Single replacements in a two-helix minibinder for a RelE/ParE family toxin

The target is a bacterial toxin of the RelE/ParE family, the toxic half of a type II toxin-antitoxin system. The binder is a minibinder of 70 residues, built mainly from two helices.

Target sequence: MIKSFRDQETQKVFSRQRSRKLPPDIQQVAYRKLRMLSNAQTLADLRIPPANRLEKLAGDRAGQYSIRINDQWRICFEWHDGGAYKVEIVDYH

Starting binder sequence: QQQQQNEAIDRLEEIFDIAWRLMLAIRRYREQHRGNEGEARRAEYYIDILERILELLERMLDEMERRQQQ

Computed backbone of the complex, before any changes:
């Protein structure tokens, strides 16, 4: 379950509202991944499909995880208590 | 033609969501029956099949979306 969002644009995509700030060509895929994040009960659920490339982040994002939208974009989030927090669509070039 | 391609993508996205949610339900069932090895092995069998289906669906969706960006 998604418990909170980091920004309005990610929240718009999850609510099926078009974001003008995010590329239009990633928003359908981002929505699919956000729904998976919302329905996941454990972090391990997100390893499937493998293209999610579930990853524990380091450095400035230590304590966060990400799943892949494409080669450039990811969804970053914190995971605890069976929920995703501070969920954010991030340009990860 | 564009409308037909969009409708096909929408149907595949719906199927993906259903299959993934079914996979999660079976994973929960497996966890609830950890002491019953027969039921756990059965659940693992279905999870493996669903994981392969989800992989195929995502590849199809990625290919179709790539063609739309042209």
């Amino acid at each position: 379950m998604i418990k909170s969002f980091r920004d309005q644009e990610t929240q718009k995509v999850f609510s099926r509202q078009r974001s003008r700030k995010l590329p239009p060509d990633i928003q359908q895929v981002a929505y699919r991944k956000l729904r998976m994040l919302s329905n996941a009960q454990t972090l391990a659920d997100l390893r499937i499909p493998p293209a999610n490339r579930l990853e524990k982040l380091a450095g400035d994002r230590a304590g966060q995880y990400s799943i892949r939208i494409n080669d450039q974009w990811r969804i970053c989030f914190e995971w605890h208590d069976g929920g995703a927090y501070k969920v954010e669509i991030v340009d990860y070039h | 033609q564009q409308q037909q391609q969009n409708e096909a993508i929408d149907r595949l996205e719906e199927i993906f969501d259903i299959a993934w949610r079914l996979m999660l339900a079976i994973r929960r069932y497996r966890e609830q029956h950890r002491g019953n090895e027969g039921e756990a092995r059965r659940a693992e069998y279905y999870i493996d099949i669903l994981e392969r289906i989800l992989e195929l669906l995502e590849r199809m969706l990625d290919e179709m979306e790539r063609r739309q960006q042209q």

Everything said here about structure and binding comes from computer prediction; nothing has been measured in the laboratory.

The site on the target is a helical surface with loops beside it. One part is strongly basic, with Arg32 and Arg35 on a helix and Arg16 and Arg18 in a loop. Another is more greasy, formed by Met36, Leu46, Ile48 and Pro49, with the acidic Asp45 at its edge. In the starting model, the binder's first helix lays Phe16, Trp20, Met23 and Leu24 over the greasy part, while its Glu13 and Asp17 pair with Arg32 and Arg35. The second helix adds acidic residues, Glu58, Asp62 and Glu65, all near Arg32. Each design below changes the running best at one position, and a replacement is kept only if the prediction places it ahead.

The first design is E51R, on the binder's second helix. It is predicted to be neutral, and the running best stays as it is. Glu51 packs against the target's Ile48, and Arg51 keeps only a slight contact there. Neither charged side chain is a natural partner for a greasy isoleucine, which may be why exchanging them matters so little.

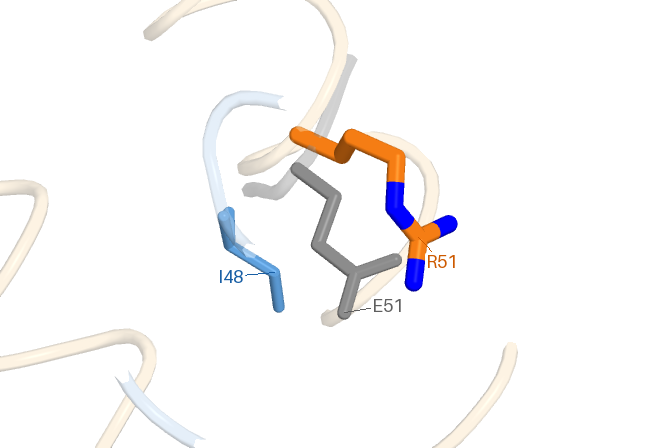
Close-up of E51R, with the old side chain in gray, the new one in orange and target residue Ile48 in blue. Only one of the repeated predictions is pictured each time, with dashes for its possible hydrogen bonds; the text counts only contacts that most of the models share.

The next design, F16L, changes a residue in the middle of the first helix. It comes out behind in the prediction and is not kept. Phe16 packs against Arg32, Met36 and Pro49 of the target, whereas Leu16 reaches only Arg32. Trp20 of the binder also loses its packing on Asp45. Leucine is still greasy but smaller and not aromatic, so the likely cost is lost contact area.

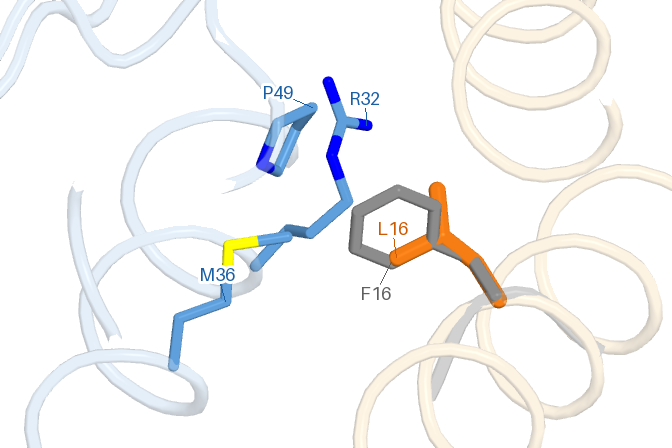
Close-up of F16L, with target residues Arg32, Met36 and Pro49.

L61Q puts a polar side chain on the second helix. It is less likely to bind, by the model, so Leu61 remains. Leu61 makes only a slight contact with the target's Arg32, yet with Gln61 the model no longer settles on a confident placement of the binder. So small a contact does not explain the loss. Leu61 may matter more for holding the binder's own helices together, though that is an inference.

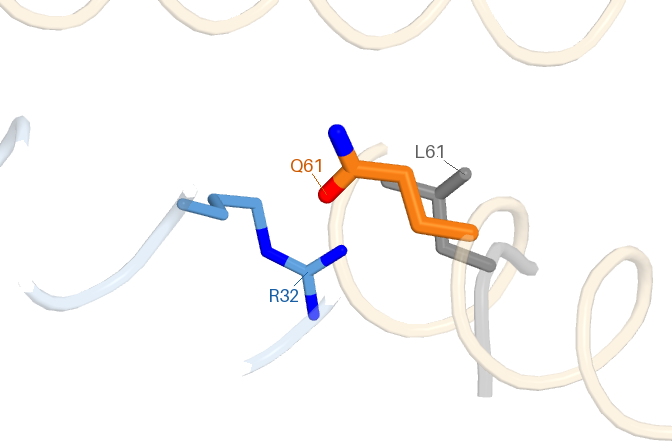
Close-up of L61Q, with target residue Arg32.

L61V tries a milder replacement at the same position. It too is predicted to diminish binding, and the running best is unchanged. Val61 keeps the same slight contact with Arg32 that Leu61 has, so the contacts do not account for the result. Valine is greasy but smaller than leucine, which would fit a role for Leu61 in filling space within the binder.

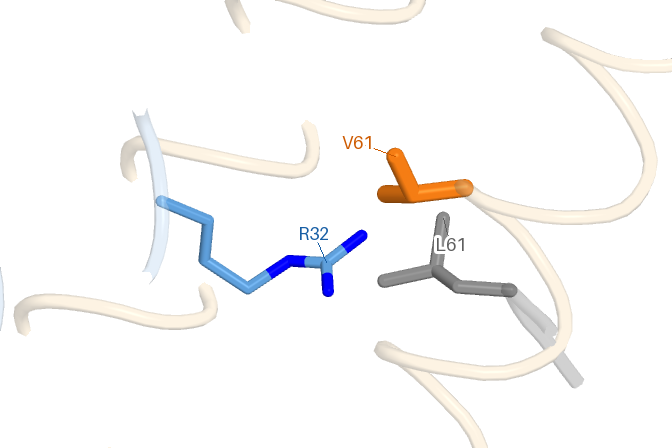
Close-up of L61V, with target residue Arg32.

R27K exchanges one basic residue for another near the end of the first helix. It is predicted to be tolerated, with no real change, and is not carried forward. Arg27 forms a salt bridge with the target's Asp45; Lys27 gives this up and makes only a slight contact with Ile48. Elsewhere, the binder's Glu13 gains packing on Gln28. That the prediction holds level suggests this particular salt bridge contributes little.

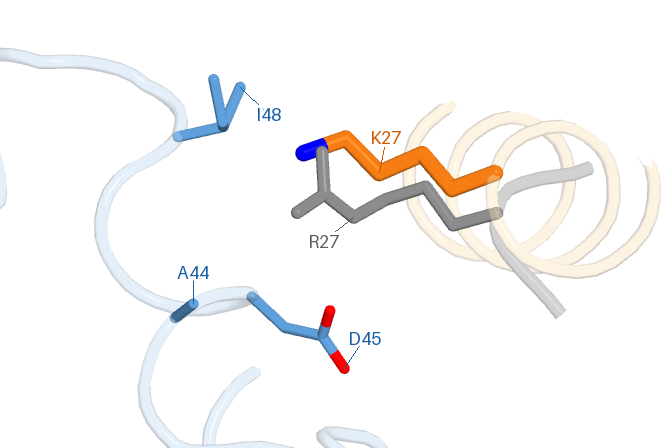
Close-up of R27K, with target residues Ala44, Asp45 and Ile48.

E13Q removes a negative charge from the first helix, opposite the target's basic helix. It comes out ahead in the prediction and becomes the new running best. Glu13 packs against Arg32 and forms a salt bridge with it. Gln13 has no charge to offer, but packs across Tyr31, Arg32 and Arg35. There are changes elsewhere too: Leu24 gains Ile48 and Glu65 gains Gln28, while Phe16 loses Pro49 and Trp20 loses Leu46. A plausible reading is that a neutral side chain of the same length can spread over several neighbors, while other acidic residues of the binder still serve Arg32.

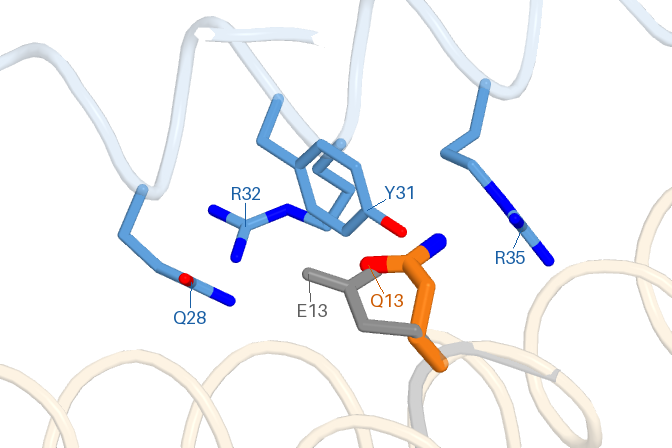
Close-up of E13Q, with the old binder laid onto the new pose and target residues Gln28, Tyr31, Arg32 and Arg35.

W20Y swaps one aromatic residue for another at the center of the first helix. It is predicted to be harmful, and Trp20 stays. Trp20 packs against Met36, Asn39, Ala40 and Asp45 of the target, and its side chain hydrogen-bonds to the backbone of Ile48. Tyr20 packs against only Met36 and Ile48, although it hydrogen-bonds to the backbone of both Asp45 and Ile48. The extra hydrogen bond does not seem to make up for the smaller ring's narrower coverage.

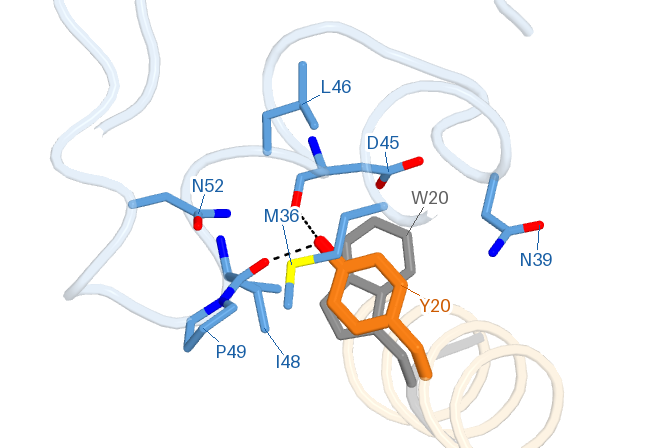
Close-up of W20Y, with target residues Met36, Asn39, Asp45, Leu46, Ile48, Pro49 and Asn52.

I9D places an acidic residue near the start of the first helix. By the model it is harmless, about level with the running best, which is kept. Ile9 has slight contacts with the target's Arg16 and Gln28, and Asp9 a slight one with Arg16 alone. An acid near an arginine looks attractive on paper, but no salt bridge appears here, and little was at stake in the first place.

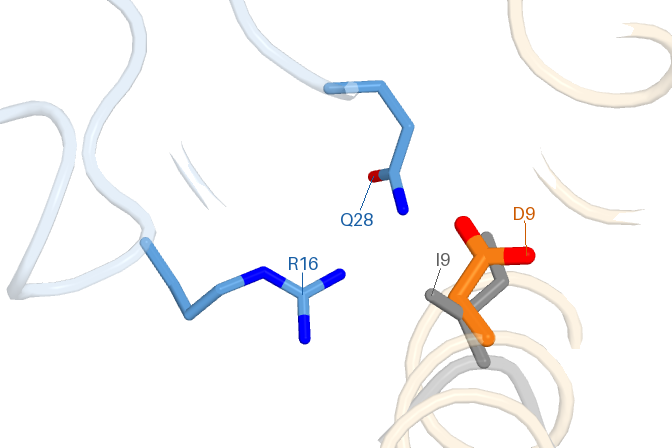
Close-up of I9D, with target residues Arg16 and Gln28.

Q13T returns to position 13, where the running best now carries glutamine. The replacement is predicted to be damaging, and Gln13 is retained. Gln13 packs against Tyr31, Arg32 and Arg35; Thr13 keeps only Tyr31. Trp20 gains packing on Ile48, which does not rescue the design. Threonine is also polar and uncharged, so its shorter reach is the likely fault.

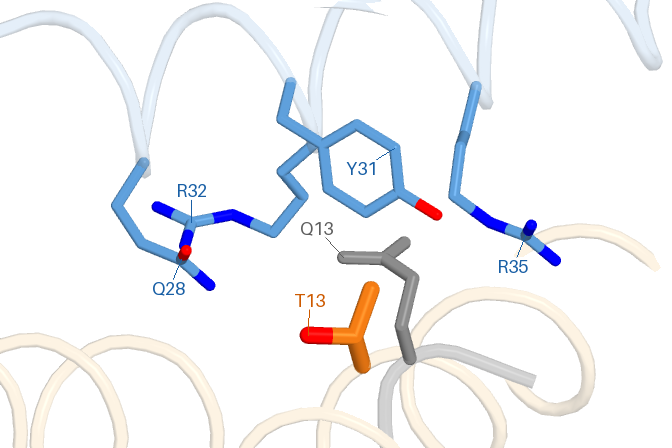
Close-up of Q13T, with target residues Gln28, Tyr31, Arg32 and Arg35.

M23W brings a much larger side chain to the greasy face of the first helix. It comes out behind in the prediction and is set aside. Met23 touches the target's Ile48 lightly, while Trp23 packs against both Asp45 and Ile48, a local gain. But the whole binder shifts. Gln13 loses its packing on Tyr31 and Arg35, and Leu24 loses Ile48, though Asp10 and Gln13 gain hydrogen bonds to Gln28 and Arg32, and Phe16 gains Pro49. The bulk of tryptophan probably forces the shift, at the expense of contacts already in place.

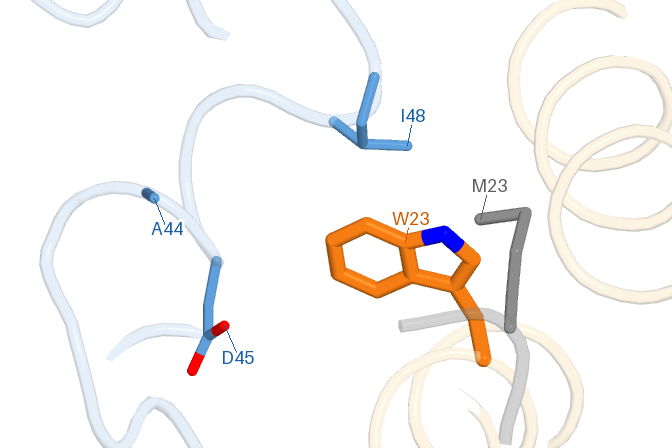
Close-up of M23W, with target residues Ala44, Asp45 and Ile48.

W20I tests a greasy side chain without a ring at the central position. It is far less likely to bind, by the model, and Trp20 stays. The tryptophan's broad packing and its hydrogen bond to the backbone of Ile48 have no counterpart, because the model finds no confident placement for the binder at all. Isoleucine is much smaller and cannot form that side-chain hydrogen bond, which suggests that greasiness alone is not enough here.

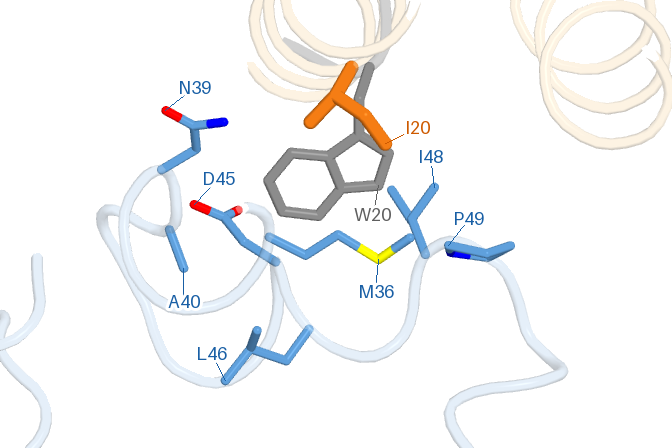
Close-up of W20I, with target residues Met36, Asn39, Ala40, Asp45, Leu46, Ile48 and Pro49.

R28W replaces a basic residue at the far end of the first helix. The model predicts it to be disadvantageous, so the running best holds. In that design Arg28 forms a salt bridge with the target's Asp45; Trp28 has no lasting contact with the target. A tryptophan has no positive charge to offer an acidic partner, which is the simplest explanation.

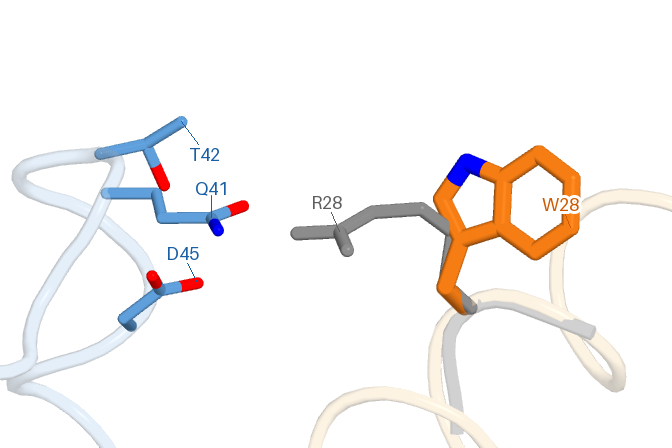
Close-up of R28W, with target residues Gln41, Thr42 and Asp45.

W20T puts a small polar side chain at position 20. It is predicted to diminish binding greatly, and Trp20 is kept. As with isoleucine, the binder loses any confident placement, and the contacts with Met36, Asn39, Ala40, Asp45 and Ile48 go with it. Threonine can hydrogen-bond but is far too small to cover the surface that tryptophan covers.

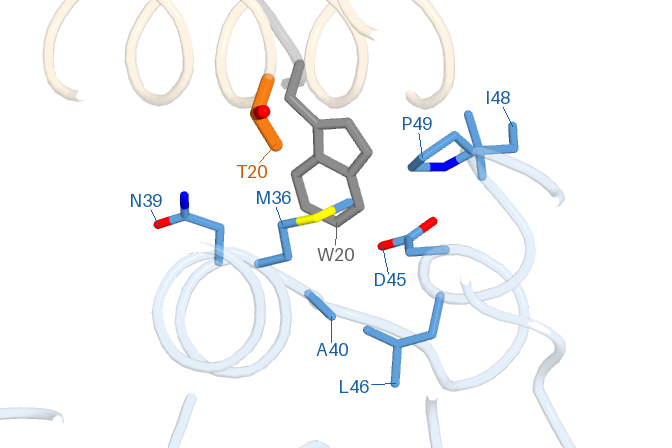
Close-up of W20T, with target residues Met36, Asn39, Ala40, Asp45, Leu46, Ile48 and Pro49.

E65Y turns to the second helix, exchanging an acidic residue for an aromatic one. It is predicted to be advantageous and becomes the new running best. Glu65 packs against the target's Gln28, and Tyr65 does the same, with no other contact gained or lost. The listed contacts therefore do not explain the gain; the larger ring may simply cover more of Gln28.

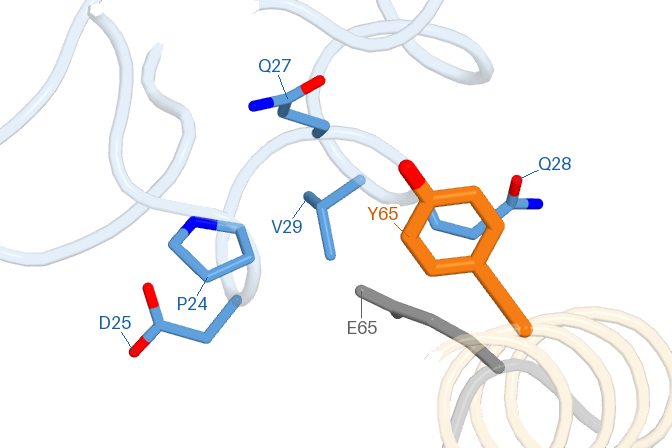
Close-up of E65Y, with target residues Pro24, Asp25, Gln27, Gln28 and Val29.

R28M tries an uncharged, flexible side chain at position 28. It comes out far behind in the prediction, and Arg28 stays. The salt bridge with Asp45 is lost, and Met28 finds no lasting contact of its own. Asp17 also loses its packing on Arg35, while Trp20 gains Ile48. Like tryptophan, methionine lacks the positive charge that suits Asp45.

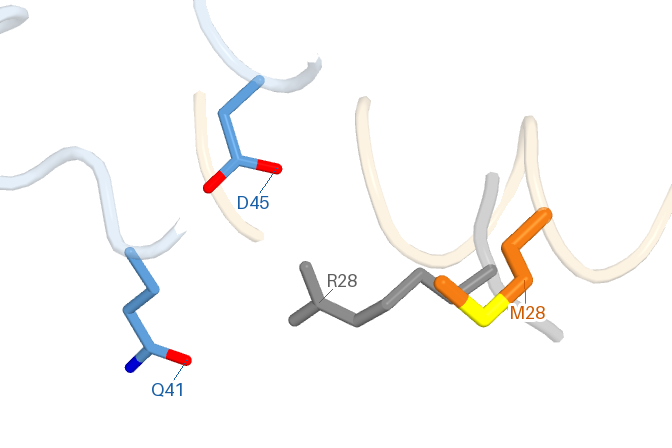
Close-up of R28M, with target residues Gln41 and Asp45.

Y65D returns an acidic residue to position 65, one carbon shorter than the original glutamate. It is predicted to boost binding and is carried forward as the running best. Asp65 still packs against Gln28, just as Tyr65 does. What is new lies nearby: the binder's Gln69 now packs against Pro24 and hydrogen-bonds to its backbone. A smaller side chain at 65 may leave room for this, but that is only an inference.

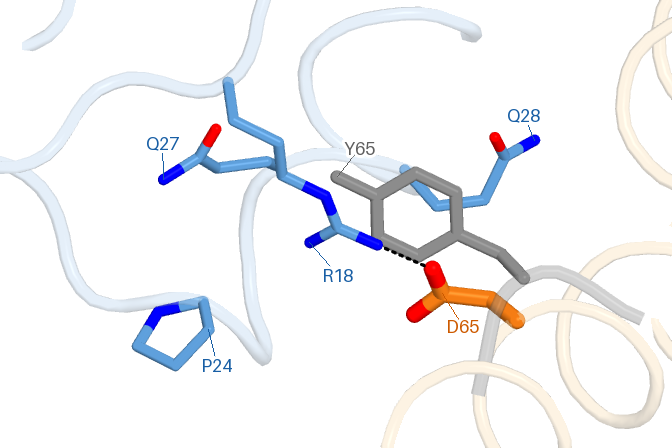
Close-up of Y65D, with target residues Arg18, Pro24, Gln27 and Gln28.

Q13E restores the original glutamate at position 13, now alongside Asp65. It is predicted to be strongly damaging, and Gln13 remains. Glu13 regains its salt bridge with Arg32 and keeps Tyr31, but loses the packing on Arg32 and Arg35. At the same time Glu58 gives up both its packing on Arg32 and its salt bridge with it, and Ile9 loses Arg16. New contacts, from Asp17 to Asn39 and from Leu61 to Arg32, do not compensate. One likely reading is that two acids compete for a single arginine.

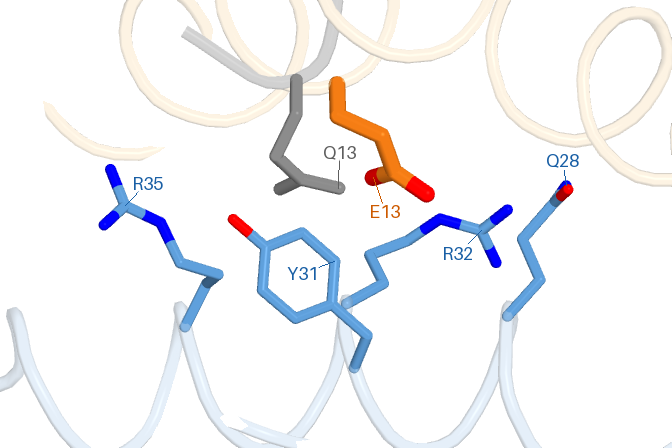
Close-up of Q13E, with target residues Gln28, Tyr31, Arg32 and Arg35.

The overall best is therefore the design carrying E13Q and E65D relative to the start, the second reached by way of tyrosine. It comes out far ahead of the starting binder in the prediction, with a confidently modelled interface.

Best binder sequence: QQQQQNEAIDRLQEIFDIAWRLMLAIRRYREQHRGNEGEARRAEYYIDILERILELLERMLDEMDRRQQQ

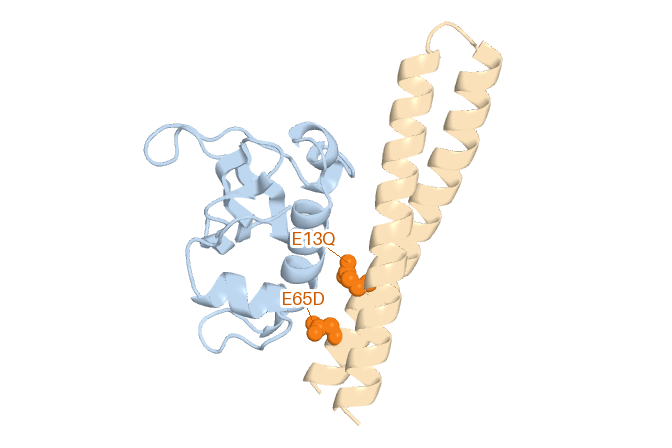
The whole final complex, with the target in pale blue, the binder in pale orange and the side chains that differ from the start as orange spheres.

What, then, does this target want from a binder? The predictions favor a broad aromatic anchor on the first helix. Trp20 covers Met36, Asn39, Ala40 and Asp45 and hydrogen-bonds to the backbone of Ile48; tyrosine falls short, and isoleucine and threonine fail badly. Phe16 supports it against Arg32 and Met36, where leucine does less well. At position 23, the modest methionine is favored over a tryptophan that shifts the binder.

Around the basic helix, the predictions favor acids in some places but not everywhere. In the best model, Asp17 pairs with Arg35, and Glu58 and Asp62 pair with Arg32. Position 13, between them, does best with a long, neutral, polar glutamine: threonine is too short, and glutamate is worse in both settings where the two are compared. Near Asp45, position 28 wants a positive charge, since both uncharged replacements lose ground, while position 27 accepts either arginine or lysine.

On the second helix, position 65 favors aspartate over tyrosine, and tyrosine over glutamate. As all three touch Gln28, the reason remains uncertain, and aspartate and glutamate were never compared directly. Leu61 is best left alone despite its slight contact with the target. Positions 9 and 51 tolerate the changes tried and offer little to gain from them. Above all, the predictions advise against shrinking the central tryptophan, removing the charge opposite Asp45, or crowding another acid around Arg32.